Biochemist: Our target is RsfS, the ribosomal silencing factor, which binds the large ribosomal subunit and hinders its joining with the small one. The binder is a 66-residue miniprotein.
Target sequence: MESLQFAKLISELTKIKKAYNIKIIDLKNVSNIADYFVICSADSDRQVKAIADEVDKNLIERGIKCFHREGYETLNWIIMDYFDVVLHIFRAESRNYYNLEKLWGDAPTINIPDN
Starting binder sequence: SEEEREELRSALYPQIPFLFFILAGLVDALEEVDEDDEELIEFLREAIRETKEEIEETFKEARELQ

The predicted pose of the binder on its target:
């Protein structure tokens, strides 16, 4: 699967548990961390966990395993590393503080409609 | 073993949120600095670059342990 298609799949999977403000940051020409970050927001710890669990479950069913998951114990910000794509699931307050879009402000972004 | 590799990755991955915290602070400082303070601007830009490189190296190191 091409990495942009994978980022878009992850973006759509986050919507199952009503993630919002979903953005893809294209890092291919600005960093070697990954090809893309997928960034989304949630309004509660339970929603953050639900989004992470749903994405993990769906990708496992497709034979895709998360390499590492960070932040699952605190639920303010979960990082799910899929190599070419890194998923960031934020509580809204934490998202505003870290403002990942600004940190790589020279990277192109794609806004994913909520539906 | 896979258990040993997982332990090393689990030691490295918590550094990533910390490095992002540092990076966010540096970017905020750069936005607030006096535009005439060329030396501080250059220092902050270099620190930002170095912090981004450290994030990149941390991801790379953790992933190479698989």
């Amino acid at each position: 699967m091409e990495s942009l298609q994978f980022a878009k799949l992850i973006s759509e999977l986050t919507k199952i548990k009503k993630a919002y403000n979903i953005k893809i940051i294209d890092l291919k020409n600005v960093s070697n961390i990954a090809d893309y970050f997928v960034i989304c927001s949630a309004d509660s710890d339970r929603q953050v966990k639900a989004i992470a669990d749903e994405v993990d479950k769906n990708l496992i069913e497709r034979g895709i395993k998360c390499f590492h998951r960070e932040g699952y114990e605190t639920l303010n910000w979960i990082i799910m590393d899929y190599f070419d794509v890194v998923l960031h699931i934020f509580r809204a307050e934490s998202r505003n503080y870290y403002n990942l879009e600004k940190l790589w402000g020279d990277a192109p972004t794609i806004n994913i409609p909520d539906n | 073993s896979e258990e040993e590799r997982e332990e090393l990755r689990s030691a490295l991955y918590p550094q990533i949120p910390f490095l992002f915290f540092i990076l966010a602070g540096l970017v905020d400082a750069l936005e607030e600095v006096d535009e005439d303070d060329e030396e501080l601007i250059e220092f902050l830009r270099e620190a930002i670059r170095e912090t981004k490189e450290e994030i990149e190296e941390t991801f790379k190191e953790a992933r190479e342990l698989q």
How does the starting design sit?

Structural biologist: Two binder helices carry the interface. On helix 1, Tyr13, Pro14 and Pro17 face the target's Phe67, His68, Glu70, Trp77, Ile79 and Asp81. Further along, Phe20, Phe21 and Leu23 meet target residues around Tyr97 to Trp104, while Asp28 and Glu31 form salt bridges with the target's Lys102. On helix 2, Lys52, Glu56, Phe59 and Arg63 reach the target's Leu103, Ser31, Ile33 and Asp81. The structures and binding outcomes here are computational predictions, not measurements, and only experiments could confirm them.

Biochemist: Consider p.Pro17Met/Ala24Ile/Asp28Asn, all on helix 1. Pro17 packs against the target's Glu70, Trp77 and Ile79, Ala24 only grazes Tyr97, Tyr98 and Leu103, and Asp28 pairs with Lys102.

Structural biologist: This mutant is superior by the score and becomes the current lead, carrying all three mutations. Met17 keeps its predecessor's contacts, Ile24 now packs against target Tyr98 and Leu103, and Asn28 swaps the salt bridge for a hydrogen bond to Lys102. Ile24's larger nonpolar surface probably helps, though the three changes aren't separated.

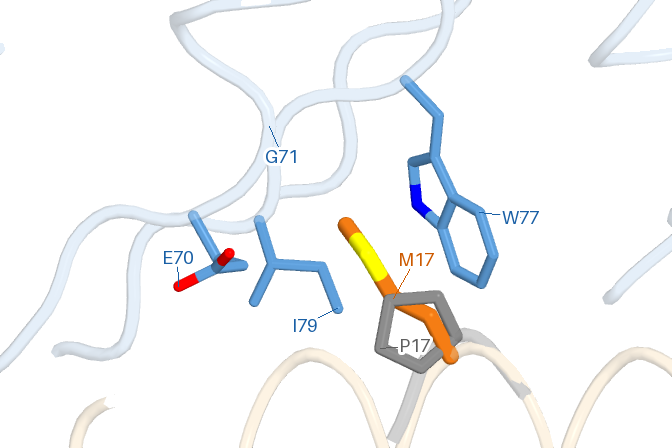
p.Pro17Met beside target residues Glu70, Gly71, Trp77 and Ile79, with the old side chain gray, the new one orange and the target blue. Each close-up shows one of several predicted models, with close polar atoms joined by dashes; the text counts only contacts that most of the models share.

Biochemist: Next, p.Ser10Thr/Phe20Met/Phe21Gly. Ser10 grazes target His68 and Glu70. Phe20 sits among Phe37, Trp77, Leu100, Leu103 and Trp104, and Phe21 lies against Tyr97 and Tyr98. What happens when two aromatics go?

Structural biologist: By the score, the mutant is superior to the current lead and replaces it, so these mutations stay too. Met20 retains Phe37, Trp77 and Trp104, Gly21 merely brushes Tyr98, and Thr10 behaves like Ser10. The contact list shrinks overall, so it doesn't explain the gain.

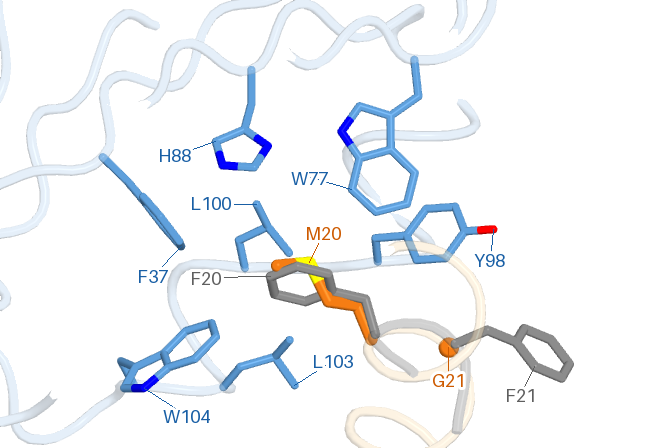
p.Phe20Met/Phe21Gly near target residues Phe37, Trp77, His88, Tyr98, Leu100, Leu103 and Trp104.

Biochemist: Now p.Ile24Val/Phe59Leu/Arg63Gly. Ile24 touches target Tyr98, Asn99 and Leu103, and Phe59 touches Ile33. Arg63 bridges to Asp81, hydrogen-bonds to the backbone of Ile33 and Phe83, and packs against Phe67 and Phe83.

Structural biologist: It is far inferior by the score, and the current lead stands. The mutant's placement is too uncertain for its contacts to be read. A likely factor is that glycine has no side chain to replace arginine's charge and hydrogen bonds.

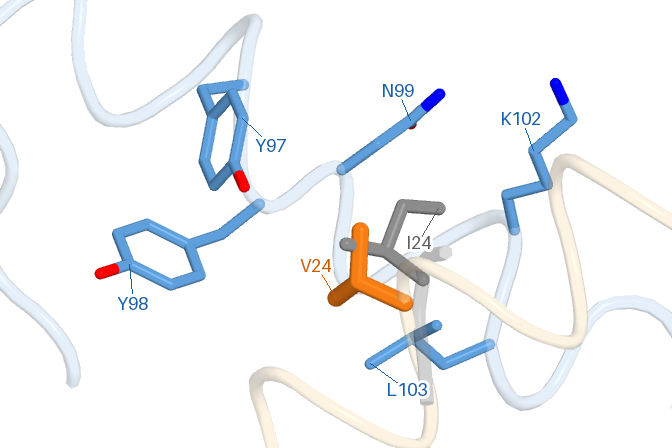
p.Ile24Val, laid onto the earlier design's pose, near target residues Tyr97, Tyr98, Asn99, Lys102 and Leu103.

Biochemist: What of p.Arg9Gly/Met17Tyr/Lys52Met? Arg9 packs against the target's Phe67, Met17 covers Glu70, Trp77 and Ile79, and Lys52 hydrogen-bonds to the backbone of Leu103.

Structural biologist: The score puts this mutant as inferior, so nothing is carried forward. Tyr17 keeps the old packing and adds hydrogen bonds to the backbone of target Glu70, Gly71 and Trp77. Gly9 has no lasting contact, however, and Met52 packs against Trp104 without the bond to Leu103. Methionine's inability to replace that polar contact may contribute.

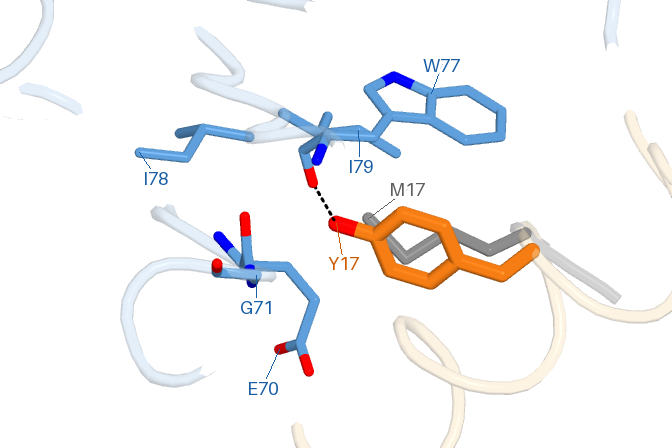
p.Met17Tyr beside target residues Glu70, Gly71, Trp77, Ile78 and Ile79.

Biochemist: And p.Gly21Ala/Ala62Tyr/Gln66Met? Gly21 brushes target Tyr98, Ala62 skims Phe67, and Gln66, in the binder's terminal loop, packs against Phe67.

Structural biologist: Far inferior by the score; the current lead is unchanged. Tyr62 gains a hydrogen bond to the backbone of target Phe67 and packs against His68, while Met66 reaches Phe67 and Phe83. Yet binder residues Arg9 and Arg63 both lose their packing against Phe67. Tyr62's bulk may be crowding them.

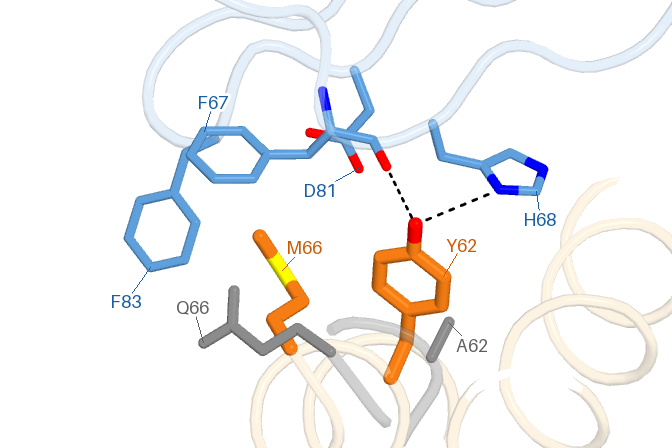
p.Gln66Met/Ala62Tyr around target residues Phe67, His68, Asp81 and Phe83.

Biochemist: Then p.Tyr13Thr/Met17Tyr/Gln66Ile. Tyr13 packs against target His68, Glu70 and Asp81 and hydrogen-bonds to Asp81. Met17 lies over Glu70, Trp77 and Ile79, and Gln66 meets Phe67.

Structural biologist: The current lead holds, because this mutant is far inferior by the score. Its predicted placement isn't reliable enough to describe new contacts. Threonine is much smaller than tyrosine and has no ring, so the loss of Tyr13's broad contact is a plausible cause, but not an isolated one.

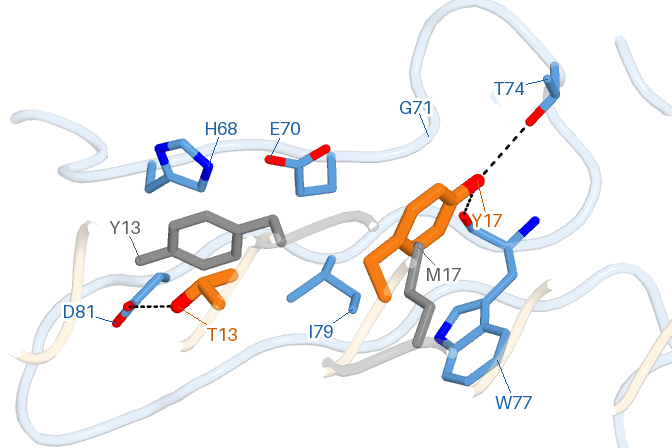
p.Met17Tyr/Tyr13Thr near target residues His68, Glu70, Gly71, Thr74, Trp77, Ile79 and Asp81.

Biochemist: Let's take p.Pro14Asn/Glu64Ala. Pro14, on helix 1, packs against the target's Glu70. Glu64, on helix 2, has no steady contact.

Structural biologist: Here the mutant is superior by the score, and both mutations enter the current lead. Asn14 still packs against Glu70 and adds a hydrogen bond to it, while Ala64 remains clear of the target. The added polar contact may account for some of the gain.

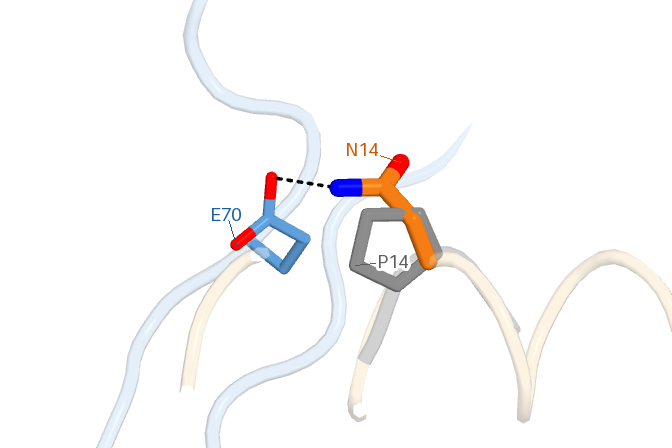
p.Pro14Asn beside target residue Glu70.

Biochemist: How about p.Val27Ala/Lys52Arg/Ala62Pro? Val27 packs against target Lys102. Lys52 hydrogen-bonds to the backbone of Leu103 and packs against Trp104, and Ala62 skims Phe67.

Structural biologist: That mutant is far inferior by the score, leaving the current lead in place. Arg52 turns to a salt bridge with target Asp106, giving up Leu103 and Trp104. Ala27 makes only marginal contact, and Pro62 touches no more than alanine did. Proline within helix 2 is a likely burden, though the arginine could share the blame.

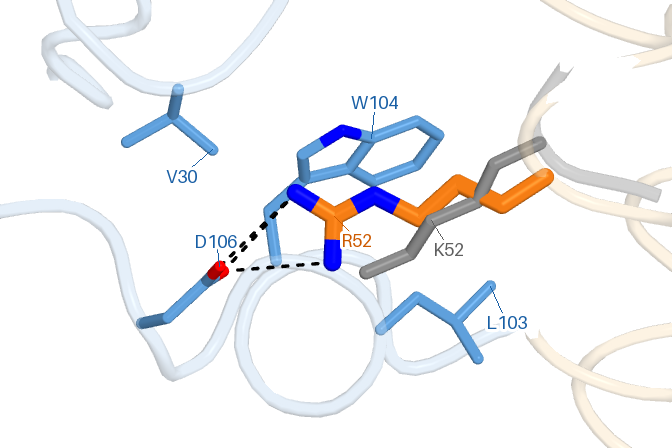
p.Lys52Arg near target residues Val30, Leu103, Trp104 and Asp106.

Biochemist: Try p.Lys52Phe/Arg63Tyr. Lys52 has the Leu103 backbone bond and Trp104 packing just described. Arg63 joins target Asp81, the backbone of Ile33 and Phe83, and the faces of Phe67 and Phe83.

Structural biologist: By the score it is far inferior, and neither mutation is kept. The pose is again too doubtful to read contacts from. Both changes remove a positive charge, and neither aromatic can restore the salt bridge to Asp81, which may be part of the problem.

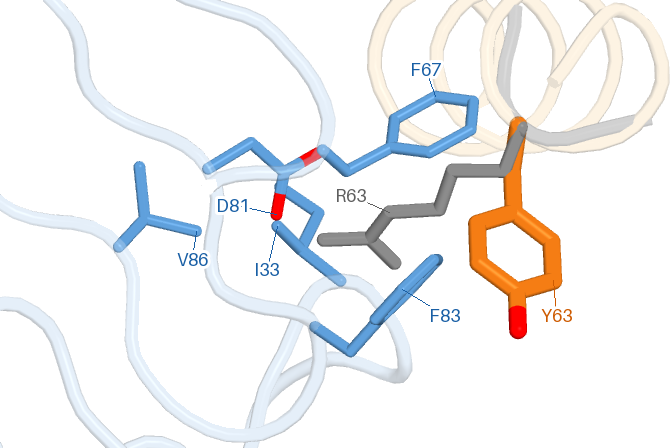
p.Arg63Tyr, laid onto the earlier design's pose, near target residues Ile33, Phe67, Asp81, Phe83 and Val86.

Biochemist: Consider p.Arg9Phe/Met17Trp/Leu23Ile. Arg9 packs against target Phe67, Met17 against Glu70, Trp77 and Ile79, and Leu23 against Leu103.

Structural biologist: The current lead survives, with this mutant far inferior by the score. Phe9 covers Phe67 and His68, and Ile23 keeps Leu103. Trp17 touches Gly71, Trp77 and Ile79 but leaves Glu70, and the binder's Asn14 loses Glu70 altogether. Tryptophan's size may disturb that neighbor.

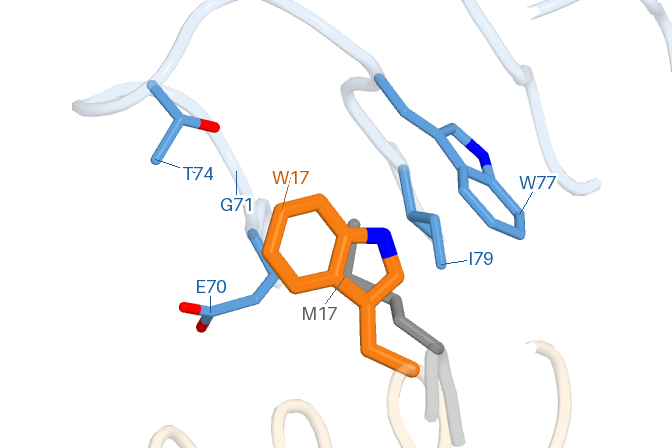
p.Met17Trp beside target residues Glu70, Gly71, Thr74, Trp77 and Ile79.

Biochemist: What does p.Leu23Ile/Glu31Ile do? Leu23 packs against target Leu103, while Glu31 packs against Lys102 and forms a salt bridge with it.

Structural biologist: It is inferior by the score, so the current lead remains. Ile23 still meets Leu103, but Ile31 scarcely reaches Lys102, and the binder's Asn28 loses its hydrogen bond to that lysine. An uncharged isoleucine can't form a salt bridge with lysine, which probably costs something.

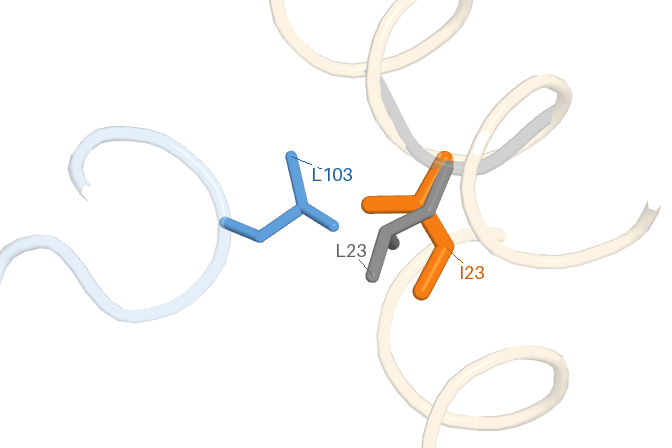
p.Leu23Ile beside target residue Leu103.

Biochemist: Next comes p.Arg9Gln/Ile24Val/Ala62Phe. Arg9 packs against target Phe67, Ile24 against Tyr98, Asn99, Lys102 and Leu103, and Ala62 skims Phe67.

Structural biologist: The mutant is far inferior by the score, and the current lead stays. Gln9 moves to His68, with packing and a hydrogen bond. Val24 keeps only Tyr98 and Leu103, and Phe62 packs against His68 and Glu70. The binder's Tyr13 leaves Phe67, His68 and Asp81 for Gly71, Trp77 and Ile79, perhaps pushed by the bulky Phe62.

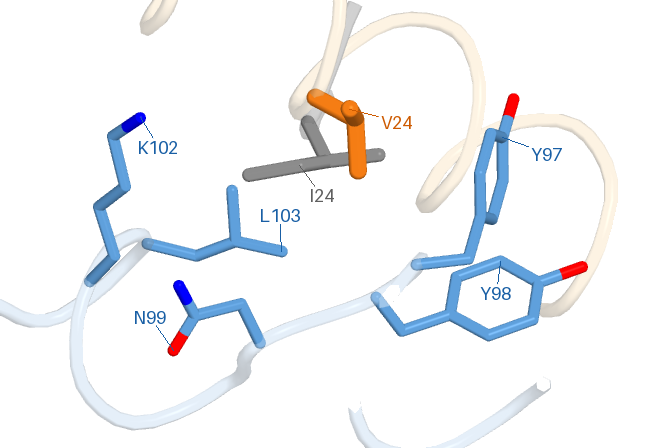
p.Ile24Val near target residues Tyr97, Tyr98, Asn99, Lys102 and Leu103.

Biochemist: Now p.Val27Asp/Glu56Ser. Val27 packs against target Lys102. Glu56 hydrogen-bonds to Ser31 and packs against Asn32 and Ile33.

Structural biologist: Neither superior nor inferior by the score: the two are about level, and the current lead is retained. Asp27 gains a salt bridge with Lys102, whereas Ser56 only grazes Ser31, Asn32 and Ile33. The new charge pair may offset the weaker contact at 56.

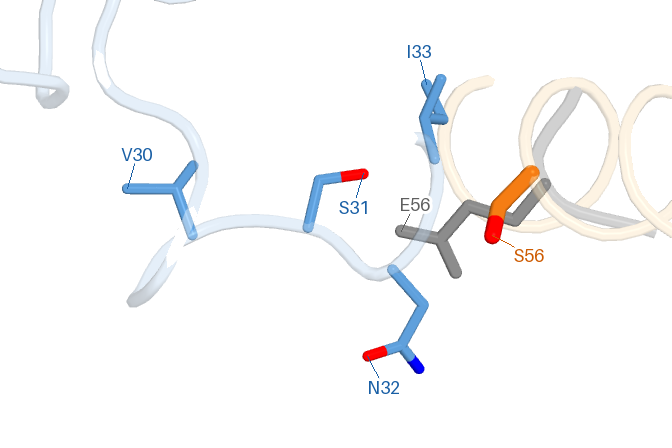
p.Glu56Ser near target residues Val30, Ser31, Asn32 and Ile33.

Biochemist: And p.Leu8Met/Asn14Ile/Gln66Arg? Leu8 has no steady contact, Asn14 packs against and hydrogen-bonds to target Glu70, and Gln66 packs against Phe67.

Structural biologist: The score shows no real difference, so the current lead keeps its place. Ile14 retains the packing against Glu70 without the hydrogen bond, Arg66 still covers Phe67, and Met8 stays uninvolved. That bond is perhaps not essential, unless another change compensates.

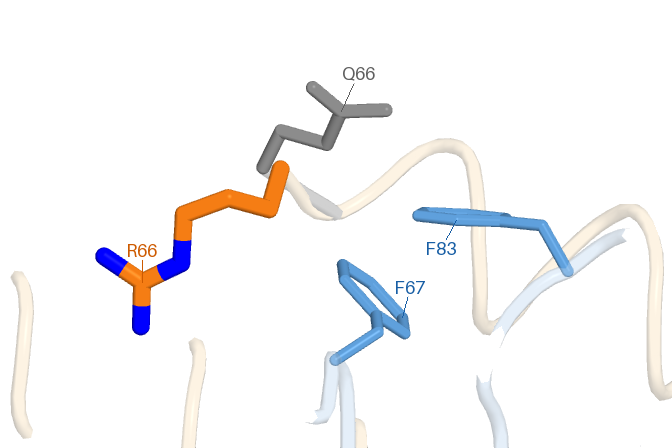
p.Gln66Arg near target residues Phe67 and Phe83.

Biochemist: Take p.Glu6Arg/Asn14Phe/Ala62Tyr. Glu6 grazes target His68, Asn14 holds Glu70 as before, and Ala62 skims Phe67.

Structural biologist: Against the current lead, which is kept, this mutant is far inferior by the score. Arg6 has no steady contact, Phe14 packs against Glu70 without a hydrogen bond, and Tyr62 packs against Phe67 and His68. Binder residues Arg9 and Tyr13 both lose Phe67, consistent with crowding by the larger Tyr62.

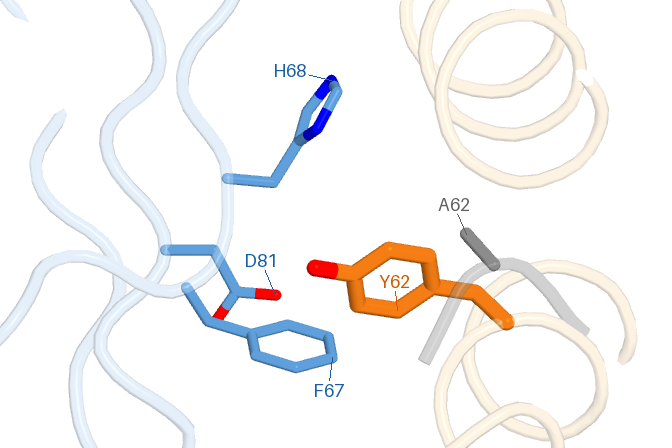
p.Ala62Tyr near target residues Phe67, His68 and Asp81.

Biochemist: Then p.Met17Lys/Asp36Gly/Lys52His. Met17 covers target Glu70, Trp77 and Ile79. Asp36 lies in a loop away from the target, and Lys52 has its Leu103 backbone bond and Trp104 packing.

Structural biologist: This one is on a par with the current lead by the score, and doesn't displace it. Lys17 packs against Trp77 and Ile79 and hydrogen-bonds to the backbone of Trp77. His52 packs against Ser31 and Trp104 and hydrogen-bonds to Ser31, and Gly36 makes no contact. Both new side chains are polar enough to hydrogen-bond, which may explain the tolerance.

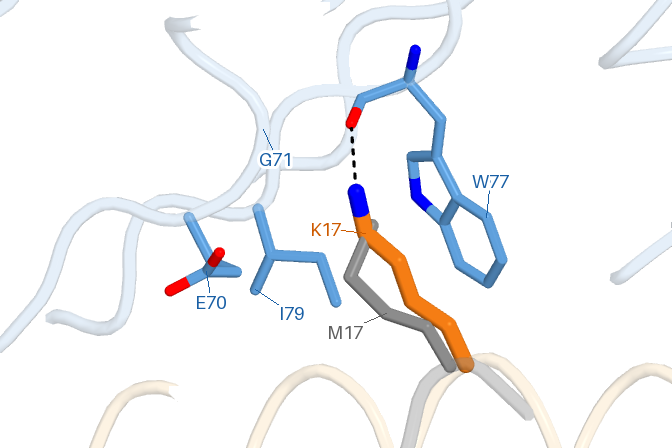
p.Met17Lys beside target residues Glu70, Gly71, Trp77 and Ile79.

Biochemist: What about p.Asn28Gln/Lys52Ile? Asn28 hydrogen-bonds to target Lys102, and Lys52 serves Leu103 and Trp104.

Structural biologist: Inferior by the score, so the current lead is unaltered. Gln28 finds no steady partner, and Ile52 just brushes Trp104. Isoleucine's side chain can't hydrogen-bond, a likely part of the loss.

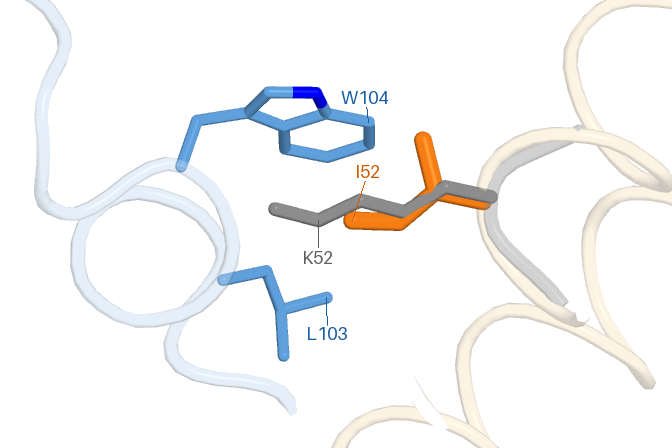
p.Lys52Ile near target residues Leu103 and Trp104.

Biochemist: Consider p.Thr10Val/Phe59Tyr/Ala62Leu. Thr10 grazes target His68 and Glu70, Phe59 packs against Ile33, and Ala62 skims Phe67.

Structural biologist: The mutant turns out far inferior by the score, and the current lead persists. All three new residues touch what the old ones did. The losses lie elsewhere: the binder's Tyr13 leaves Phe67, and Asn14 leaves Glu70. The contacts don't show which mutation is responsible.

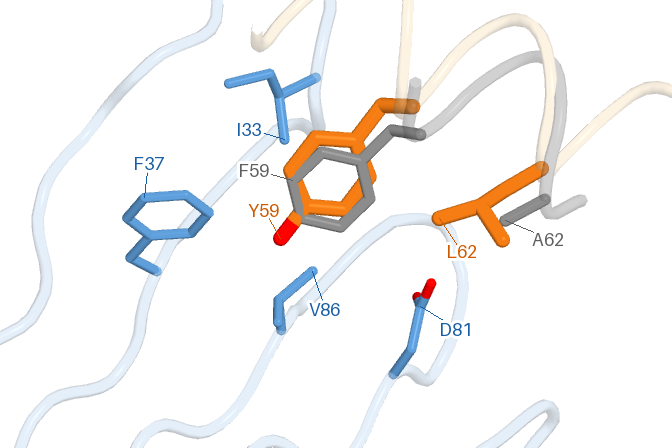
p.Phe59Tyr/Ala62Leu near target residues Ile33, Phe37, Asp81 and Val86.

Biochemist: And p.Met17Leu/Asn28Asp/Arg63Gln? Met17 covers target Glu70, Trp77 and Ile79, Asn28 hydrogen-bonds to Lys102, and Arg63 holds Asp81, Phe67, Phe83 and the backbone of Ile33.

Structural biologist: It is far inferior by the score and isn't adopted. Leu17 loses Glu70, while Asp28 regains the salt bridge with Lys102. Gln63 keeps Phe67, Phe83 and a hydrogen bond to Asp81, but loses the backbone bonds. Being uncharged, it can't form arginine's salt bridge, a probable weakness.

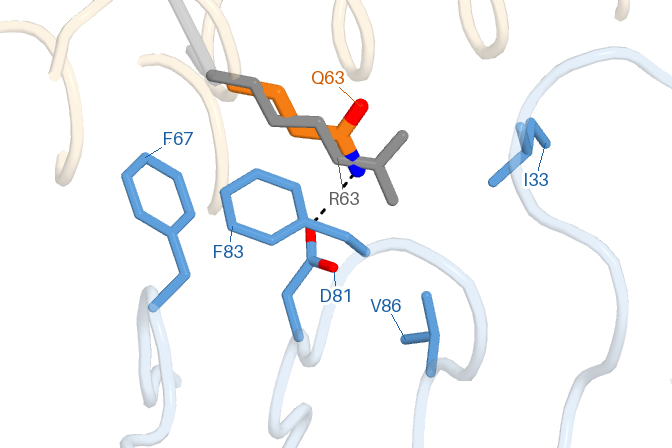
p.Arg63Gln near target residues Ile33, Phe67, Asp81, Phe83 and Val86.

Biochemist: Which design finishes best?

Structural biologist: The one completed by p.Pro14Asn/Glu64Ala, which also carries p.Ser10Thr/Pro17Met/Phe20Met/Phe21Gly/Ala24Ile/Asp28Asn. By the score it is far superior to the starting design, and its modelled interface is confident.
Final binder sequence: SEEEREELRTALYNQIMFLMGILIGLVNALEEVDEDDEELIEFLREAIRETKEEIEETFKEARALQ

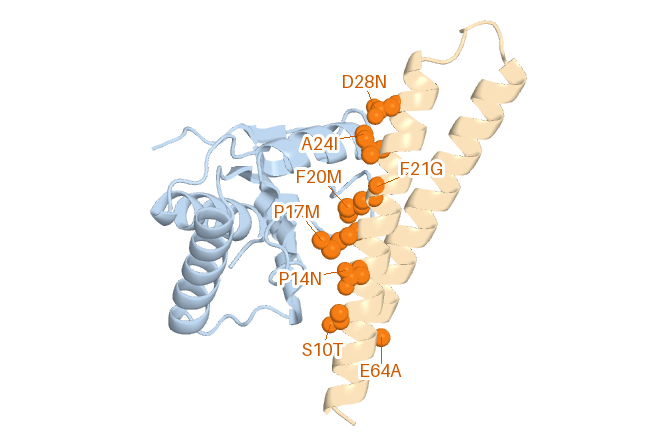
The whole final complex, with the target pale blue, the binder pale orange and the side chains that differ from the start shown as orange spheres.

Biochemist: So what does this target want from a binder?

Structural biologist: The predictions favor a helix whose Tyr13 spans target Phe67, His68, Glu70 and Asp81, followed by a flexible side chain at 17 over Trp77 and Ile79. Methionine serves there and lysine is tolerated, while mutants with tyrosine, tryptophan or leucine all lose ground. Met20 and Ile24 suit the greasy stretch around Leu103 and Trp104. Near Lys102, Glu31 supplies useful negative charge, and Asn28 a hydrogen bond.

Biochemist: And on helix 2?

Structural biologist: Keep Arg63 for Asp81, since glycine, tyrosine and glutamine all appear in far inferior mutants. At 52, favor a side chain that can hydrogen-bond: lysine works and histidine is tolerated. Arginine is doubtful, as its mutant does badly but also carries proline at 62. Leave Ala62 small, because every replacement there, whether tyrosine, phenylalanine, leucine or proline, coincides with a large loss. Position 14 accepts asparagine or isoleucine, and 66 accepts glutamine or arginine. Since the mutations always came in groups, these are leanings for each position, not proofs.